# Side-chain replacements in a nanobody against an Oscillospiraceae DUF7716 domain-containing protein

Target sequence: MENMQITTIKDALINAPNLLWSDSLFLPDTLIWELETKAVICDPDDVESEDDEIPQIAKEMGLPLSIGIQDIQQVMDNARQQVEDCSIEQLFEAFLYYYDNDAFIEF

Starting nanobody sequence: QVQLVESGGGLVQPGGSLRLSCAASGSTFRLYSRGWYRQAPGKQRELVAHITSGKREIYADSVKGRFTISRDNAKNTVYLQMNSLKPEDTAVYYCNELTYPFGSSGGITGRYYESWGQGTQVTVSS

The site on the DUF7716 domain-containing protein combined a loop spanning P28 to E34, a helical face bearing E89, F92, E93, L96, Y97 and D100, and the strand residue L65. The nanobody's CDR1 lay against the helical face, CDR2 met the loop, and CDR3 reached both. Residues were numbered sequentially along each chain, not by an antibody scheme.

All structures and the effect of every replacement were computed rather than measured. Each design was made from, and compared with, the best one so far, called the template.

## CDR3 and the CDR2 turn

For binding to the target, Y100F/F102L/Y112N was predicted to be strongly detrimental. In the template, binder Y100 had rested on target I32, F92 and L96 and hydrogen-bonded to the W33 backbone. Binder F102 had covered target F92, E93 and L96, and Y112 had touched target I32. The design could not be placed reliably, and no single replacement could be blamed.

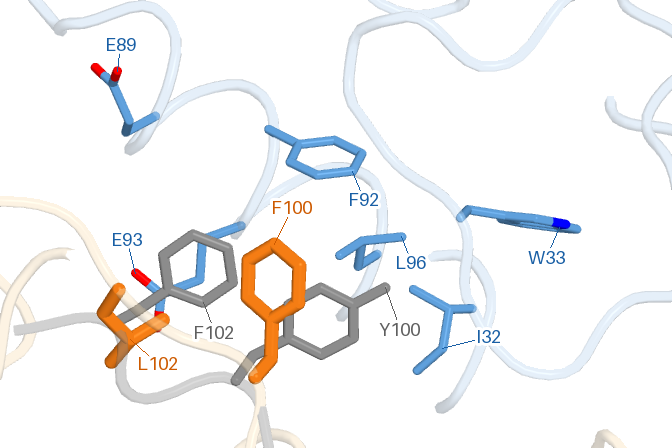
Y100F and F102L near target I32, W33, F92, E93 and L96, with old side chains gray, new ones orange and target residues blue. These views use one predicted model apiece and draw its polar contacts as dashes; the text goes by what most predictions agree on, which may be fewer bonds.

The binder with G54W was expected to bind far less avidly than the template. This CDR2 glycine had grazed target D100 and N101, and tryptophan left no dependable pose. The turn may have lacked room for an indole, or needed a backbone conformation that glycine adopts most easily.

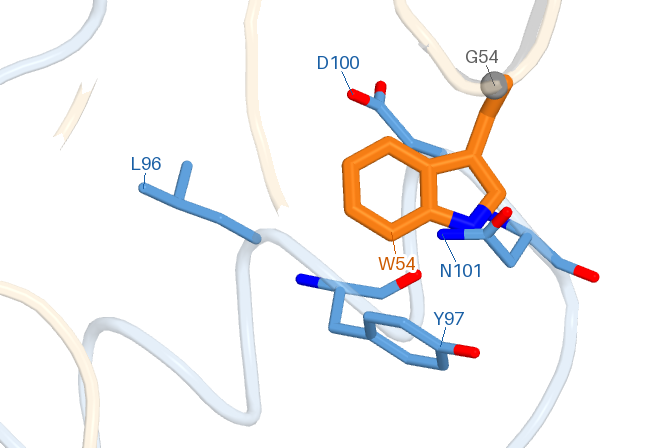
G54W laid onto the template's pose, near target L96, Y97, D100 and N101.

Owing to S53Y/G103S/I108N, the modelled complex strengthened, and this design became the template. Binder S53 had only skimmed target D100 and N101, whereas Y53 nestled against I32, W33 and L96, a hydrophobic patch suited to a ring. Nearby, binder T52 and G54 gained hydrogen bonds to the target's L31 backbone and D100, respectively. In CDR3, S103 made no lasting contact and N108 brushed target E89. The tyrosine offered the likeliest explanation, but was not tested alone.

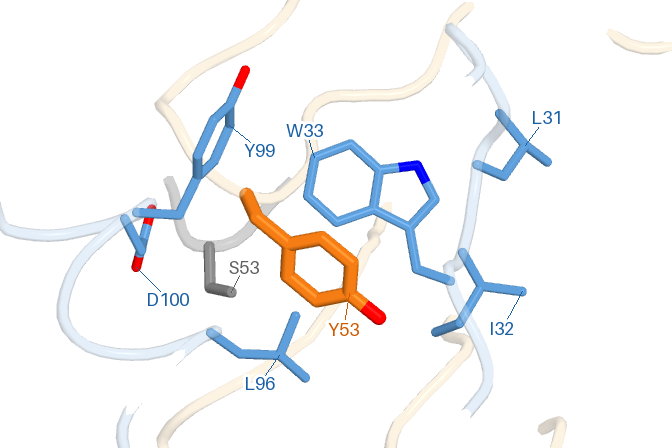
S53Y near target I32, W33 and L96, with the earlier binder laid onto this design's pose.

## CDR1, CDR2 and CDR3 across the loop and helical face

For target binding, R30Y/Y100N/F102V was computed to be highly detrimental. Binder R30 had formed a salt bridge with target E93 and lain along Y97 and I105, while binder Y100 and F102 had both covered target F92. No reliable pose emerged, possibly because a charge pair and much aromatic surface were removed together.

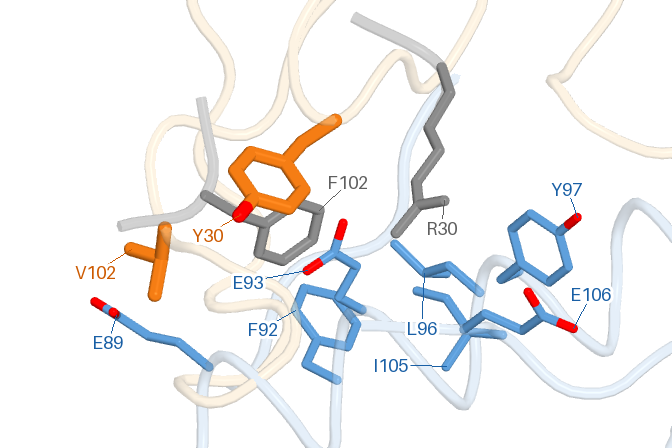
R30Y and F102V laid onto the template's pose, near target F92, E93, L96, Y97 and I105.

The binder with K55Y/R56M/T99W was predicted to bind much less avidly than the template. Binder R56 had paired with target D29, hydrogen-bonded to the T30 backbone and leaned on W33 and L65. Methionine could supply neither polar interaction. However, bulky rings also replaced K55, which had grazed target D100, and T99, which had no regular contact. The resulting pose was too uncertain to separate these effects.

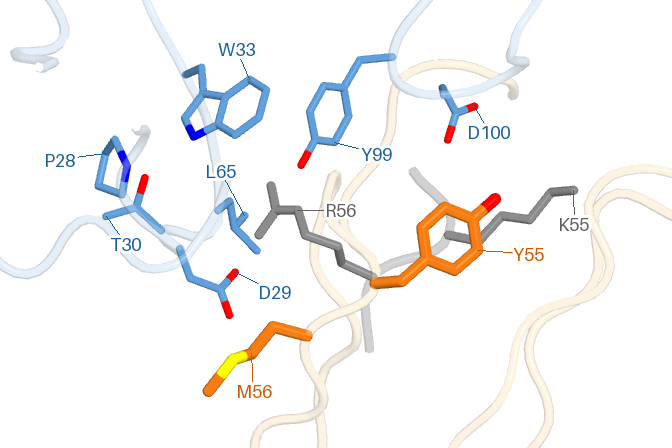
R56M and K55Y near target D29, T30, W33, L65 and D100.

With S33T/Y53S, the modelled complex weakened greatly and lost its defined pose. Binder S33 in CDR1 had hydrogen-bonded to the target's L31 backbone, and threonine's extra methyl may have crowded that contact. Restoring serine at binder position 53 also withdrew the ring from target I32, W33 and L96. Either change could have contributed.

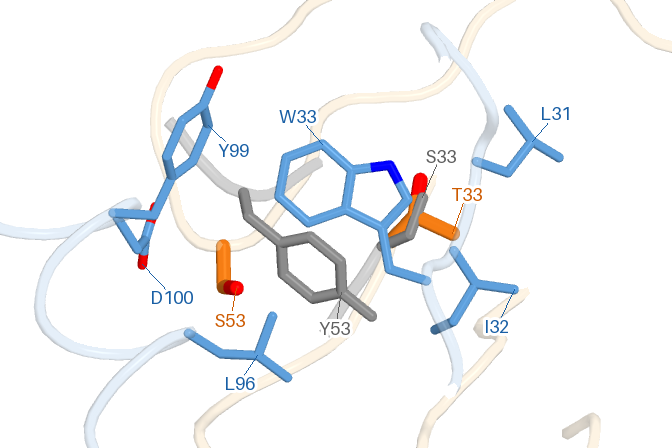
Y53S and S33T laid onto the template's pose, near target L31, I32, W33 and L96.

For binding, Y100L/R111A was predicted to be severely detrimental. Binder L100 reached only target L96, giving up the tyrosine's contacts with I32 and F92 and its hydrogen bond to the W33 backbone. Binder F102 also lost target L96. Position 111 had no lasting contact before or after, so the shorter, nonpolar leucine was the more plausible cause.

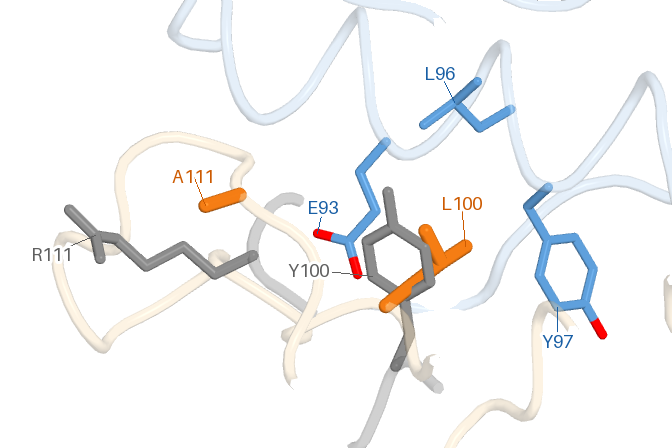
Y100L and R111A with target E93, L96 and Y97, the template being laid onto this design's pose.

The binder with F102V/Y112D was expected to bind far less avidly than the template. Binder V102 merely brushed target E93, and D112 abandoned the tyrosine's contacts with target I32 and E34. The pose shifted, and CDR1 lost packing against target L96 and Y97. Beyond the lost surface, aspartate may have been repelled by target E34.

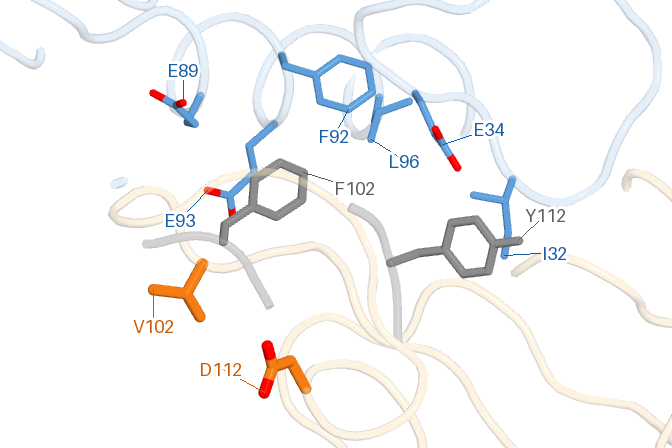
F102V and Y112D near target I32, E34, F92, E93 and L96.

Owing to I58V/Y100M/S103R, the computed complex weakened sharply, with no trustworthy pose. Valine shortened a CDR2 side chain that had rested on target L31, and methionine removed the ring and hydroxyl of binder Y100. Binder S103 had made no sustained contact. The loss could not be assigned to any one position.

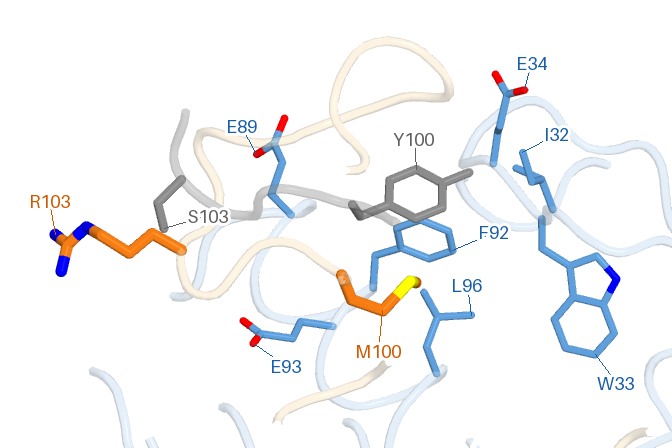
Y100M and S103R near target I32, W33, E34, F92, E93 and L96.

## The target loop and its surroundings

For binding to the target, S33G was predicted to be very detrimental. This single replacement removed the serine that had hydrogen-bonded to the target's L31 backbone, and no settled pose remained. The hydroxyl may have helped position the target loop, or glycine may have made CDR1 too flexible.

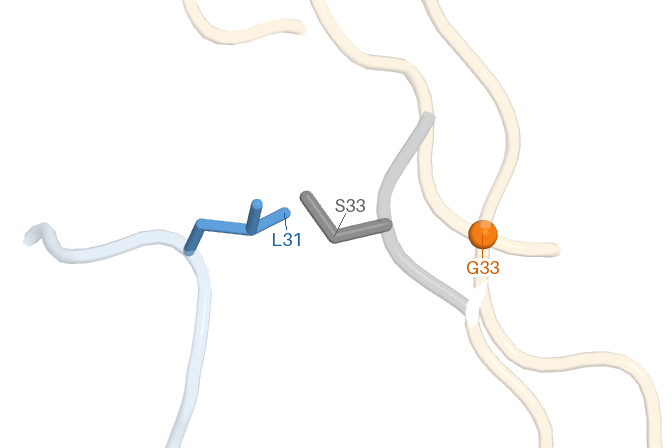
Binder S33G beside target L31.

The binder with R56N was expected to bind less avidly than the template. Asparagine kept contact with target L65 but lost the salt bridge to D29, the hydrogen bond to the T30 backbone and the packing on W33. Binder I58 also left target L31. Arginine's reach and positive charge therefore appeared well suited to this acidic loop.

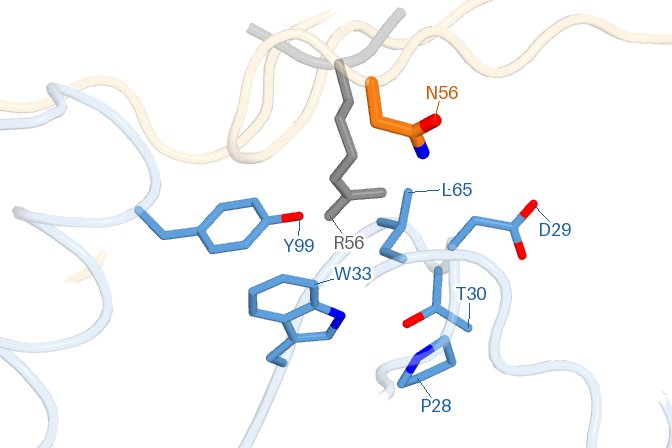
R56N near target D29, T30, W33 and L65.

With Y53F/L98M/T109V, the modelled complex weakened. Binder F53 kept the tyrosine's packing and added target D100, M98 stayed on target L31 and I32, and V109 added target L35 to its E89 contact. Only the contact between binder Y112 and target E34 disappeared, so the contacts did not readily explain the decline.

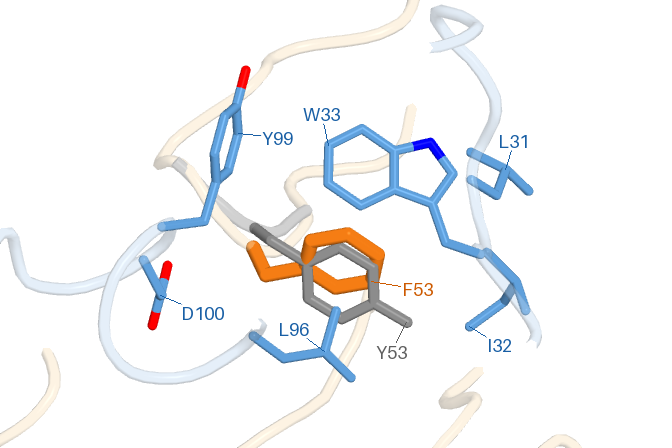
Y53F near target I32, W33, L96 and D100.

For target binding, Y100W was predicted to be about neutral, and the template was retained. Tryptophan preserved the packing on target F92 and the hydrogen bond to the W33 backbone, while trading I32 for E34. Like tyrosine, it combines a ring with a hydrogen-bond donor, a pairing absent from the other residues tried here, although those all came with further replacements.

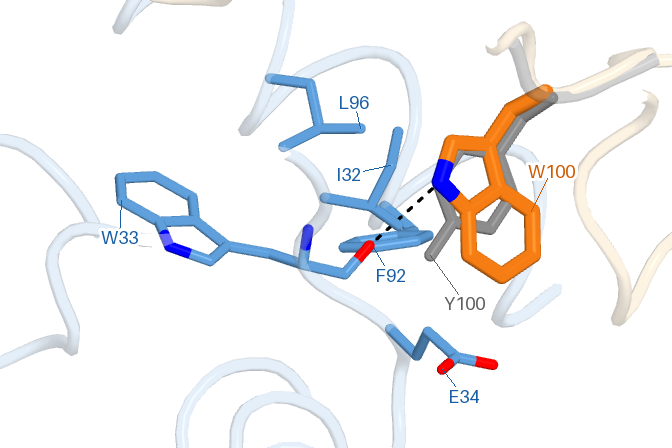
Y100W near target I32, W33, E34 and F92.

## CDR3 and the periphery of the interface

The binder with E114D was expected to bind more avidly than the template, and replaced it. Neither acid, late in CDR3, made a lasting target contact. Binder T52 gained packing on target L31, but any link was indirect and the benefit remained unexplained.

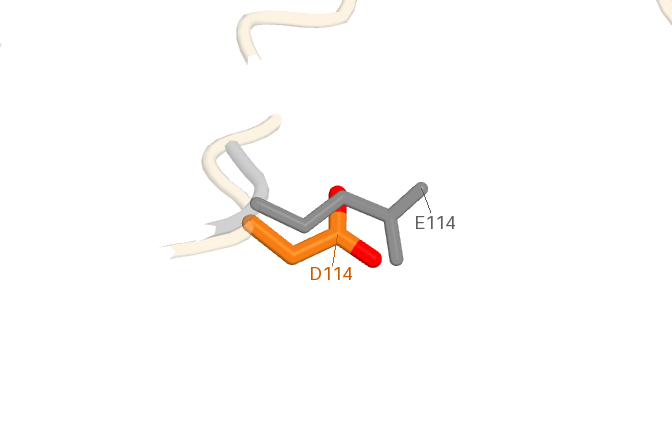
Binder E114D, with no target residue close enough to be drawn.

Owing to F29S/F102G, the modelled complex strengthened, and both replacements were carried forward. Binder position 29 stayed clear of the target, while G102 gave up the ring's packing and only grazed target E93. Binder Y100 now lay on target F92, E93 and L96 and hydrogen-bonded to the E89 backbone, and binder Y53 gained a hydrogen bond to the target's W33 backbone. Glycine may have let Y100 occupy the vacated surface. The phenylalanine was thus dispensable here, so its removal alone need not explain the losses with leucine or valine.

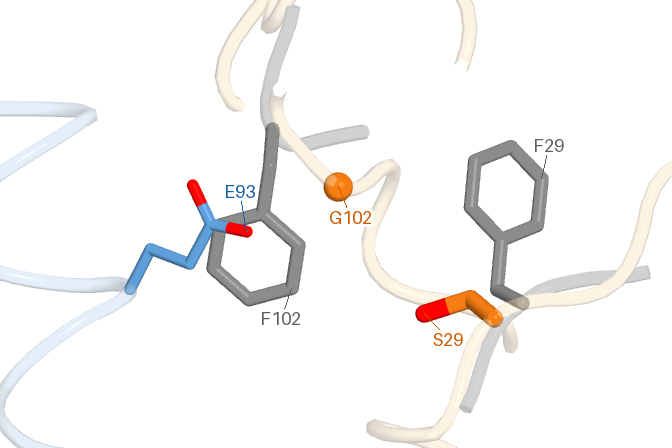
F102G and F29S with target E93, the earlier binder being laid onto this design's pose.

For binding, S33T/Y100P/P101V was computed to be strongly detrimental. Binder P100 lost all of the tyrosine's hold on the helical face, V101 no longer grazed target E93, and T33 only skimmed target L31. Binder S103 lost its hydrogen bonds to target E93, and new contacts from S105 and N108 did not compensate. Removing the ring and relocating a proline probably reshaped CDR3.

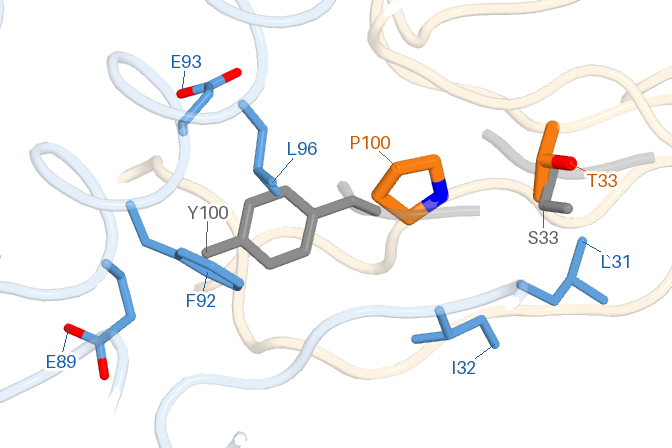
Y100P and S33T near target L31, I32, E89, F92, E93 and L96.

## The complete interface

The best design carried F29S/S53Y/F102G/G103S/I108N/E114D. It had a confidently modelled interface and was predicted to bind far better than the starting nanobody.

Final nanobody sequence: QVQLVESGGGLVQPGGSLRLSCAASGSTSRLYSRGWYRQAPGKQRELVAHITYGKREIYADSVKGRFTISRDNAKNTVYLQMNSLKPEDTAVYYCNELTYPGSSSGGNTGRYYDSWGQGTQVTVSS

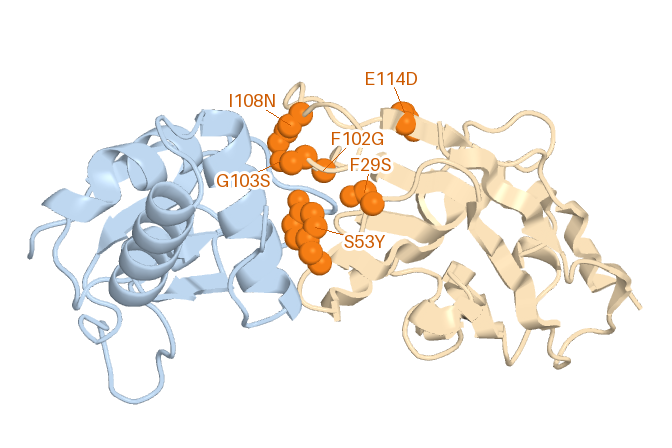
The whole final complex, with the target pale blue, the binder pale orange and side chains that differ from the start as orange spheres.

The predictions favored aromatic side chains able to donate hydrogen bonds on the target's hydrophobic patch. Binder Y53 covered target I32, W33 and L96, and binder Y100 covered target F92 and L96, with tryptophan an equal substitute in the one setting tested. On the target loop, they favored a long cation, binder R56, against D29, with binder I58 and L98 around target L31 and binder Y112 over target I32 to E34. The acids of the helical face had polar partners, with binder N108 at E89, S103 at E93, and G54 and framework R71 at D100.

Serine at binder position 33 and glycine at 54 were best left in place, while glycine at 102, alongside S29, and aspartate at 114 were favored. The changes to avoid were bulk at 54, glycine at 33, a short neutral residue at 56 and, on the less direct evidence of combined replacements, nonaromatic residues at 100 or 112.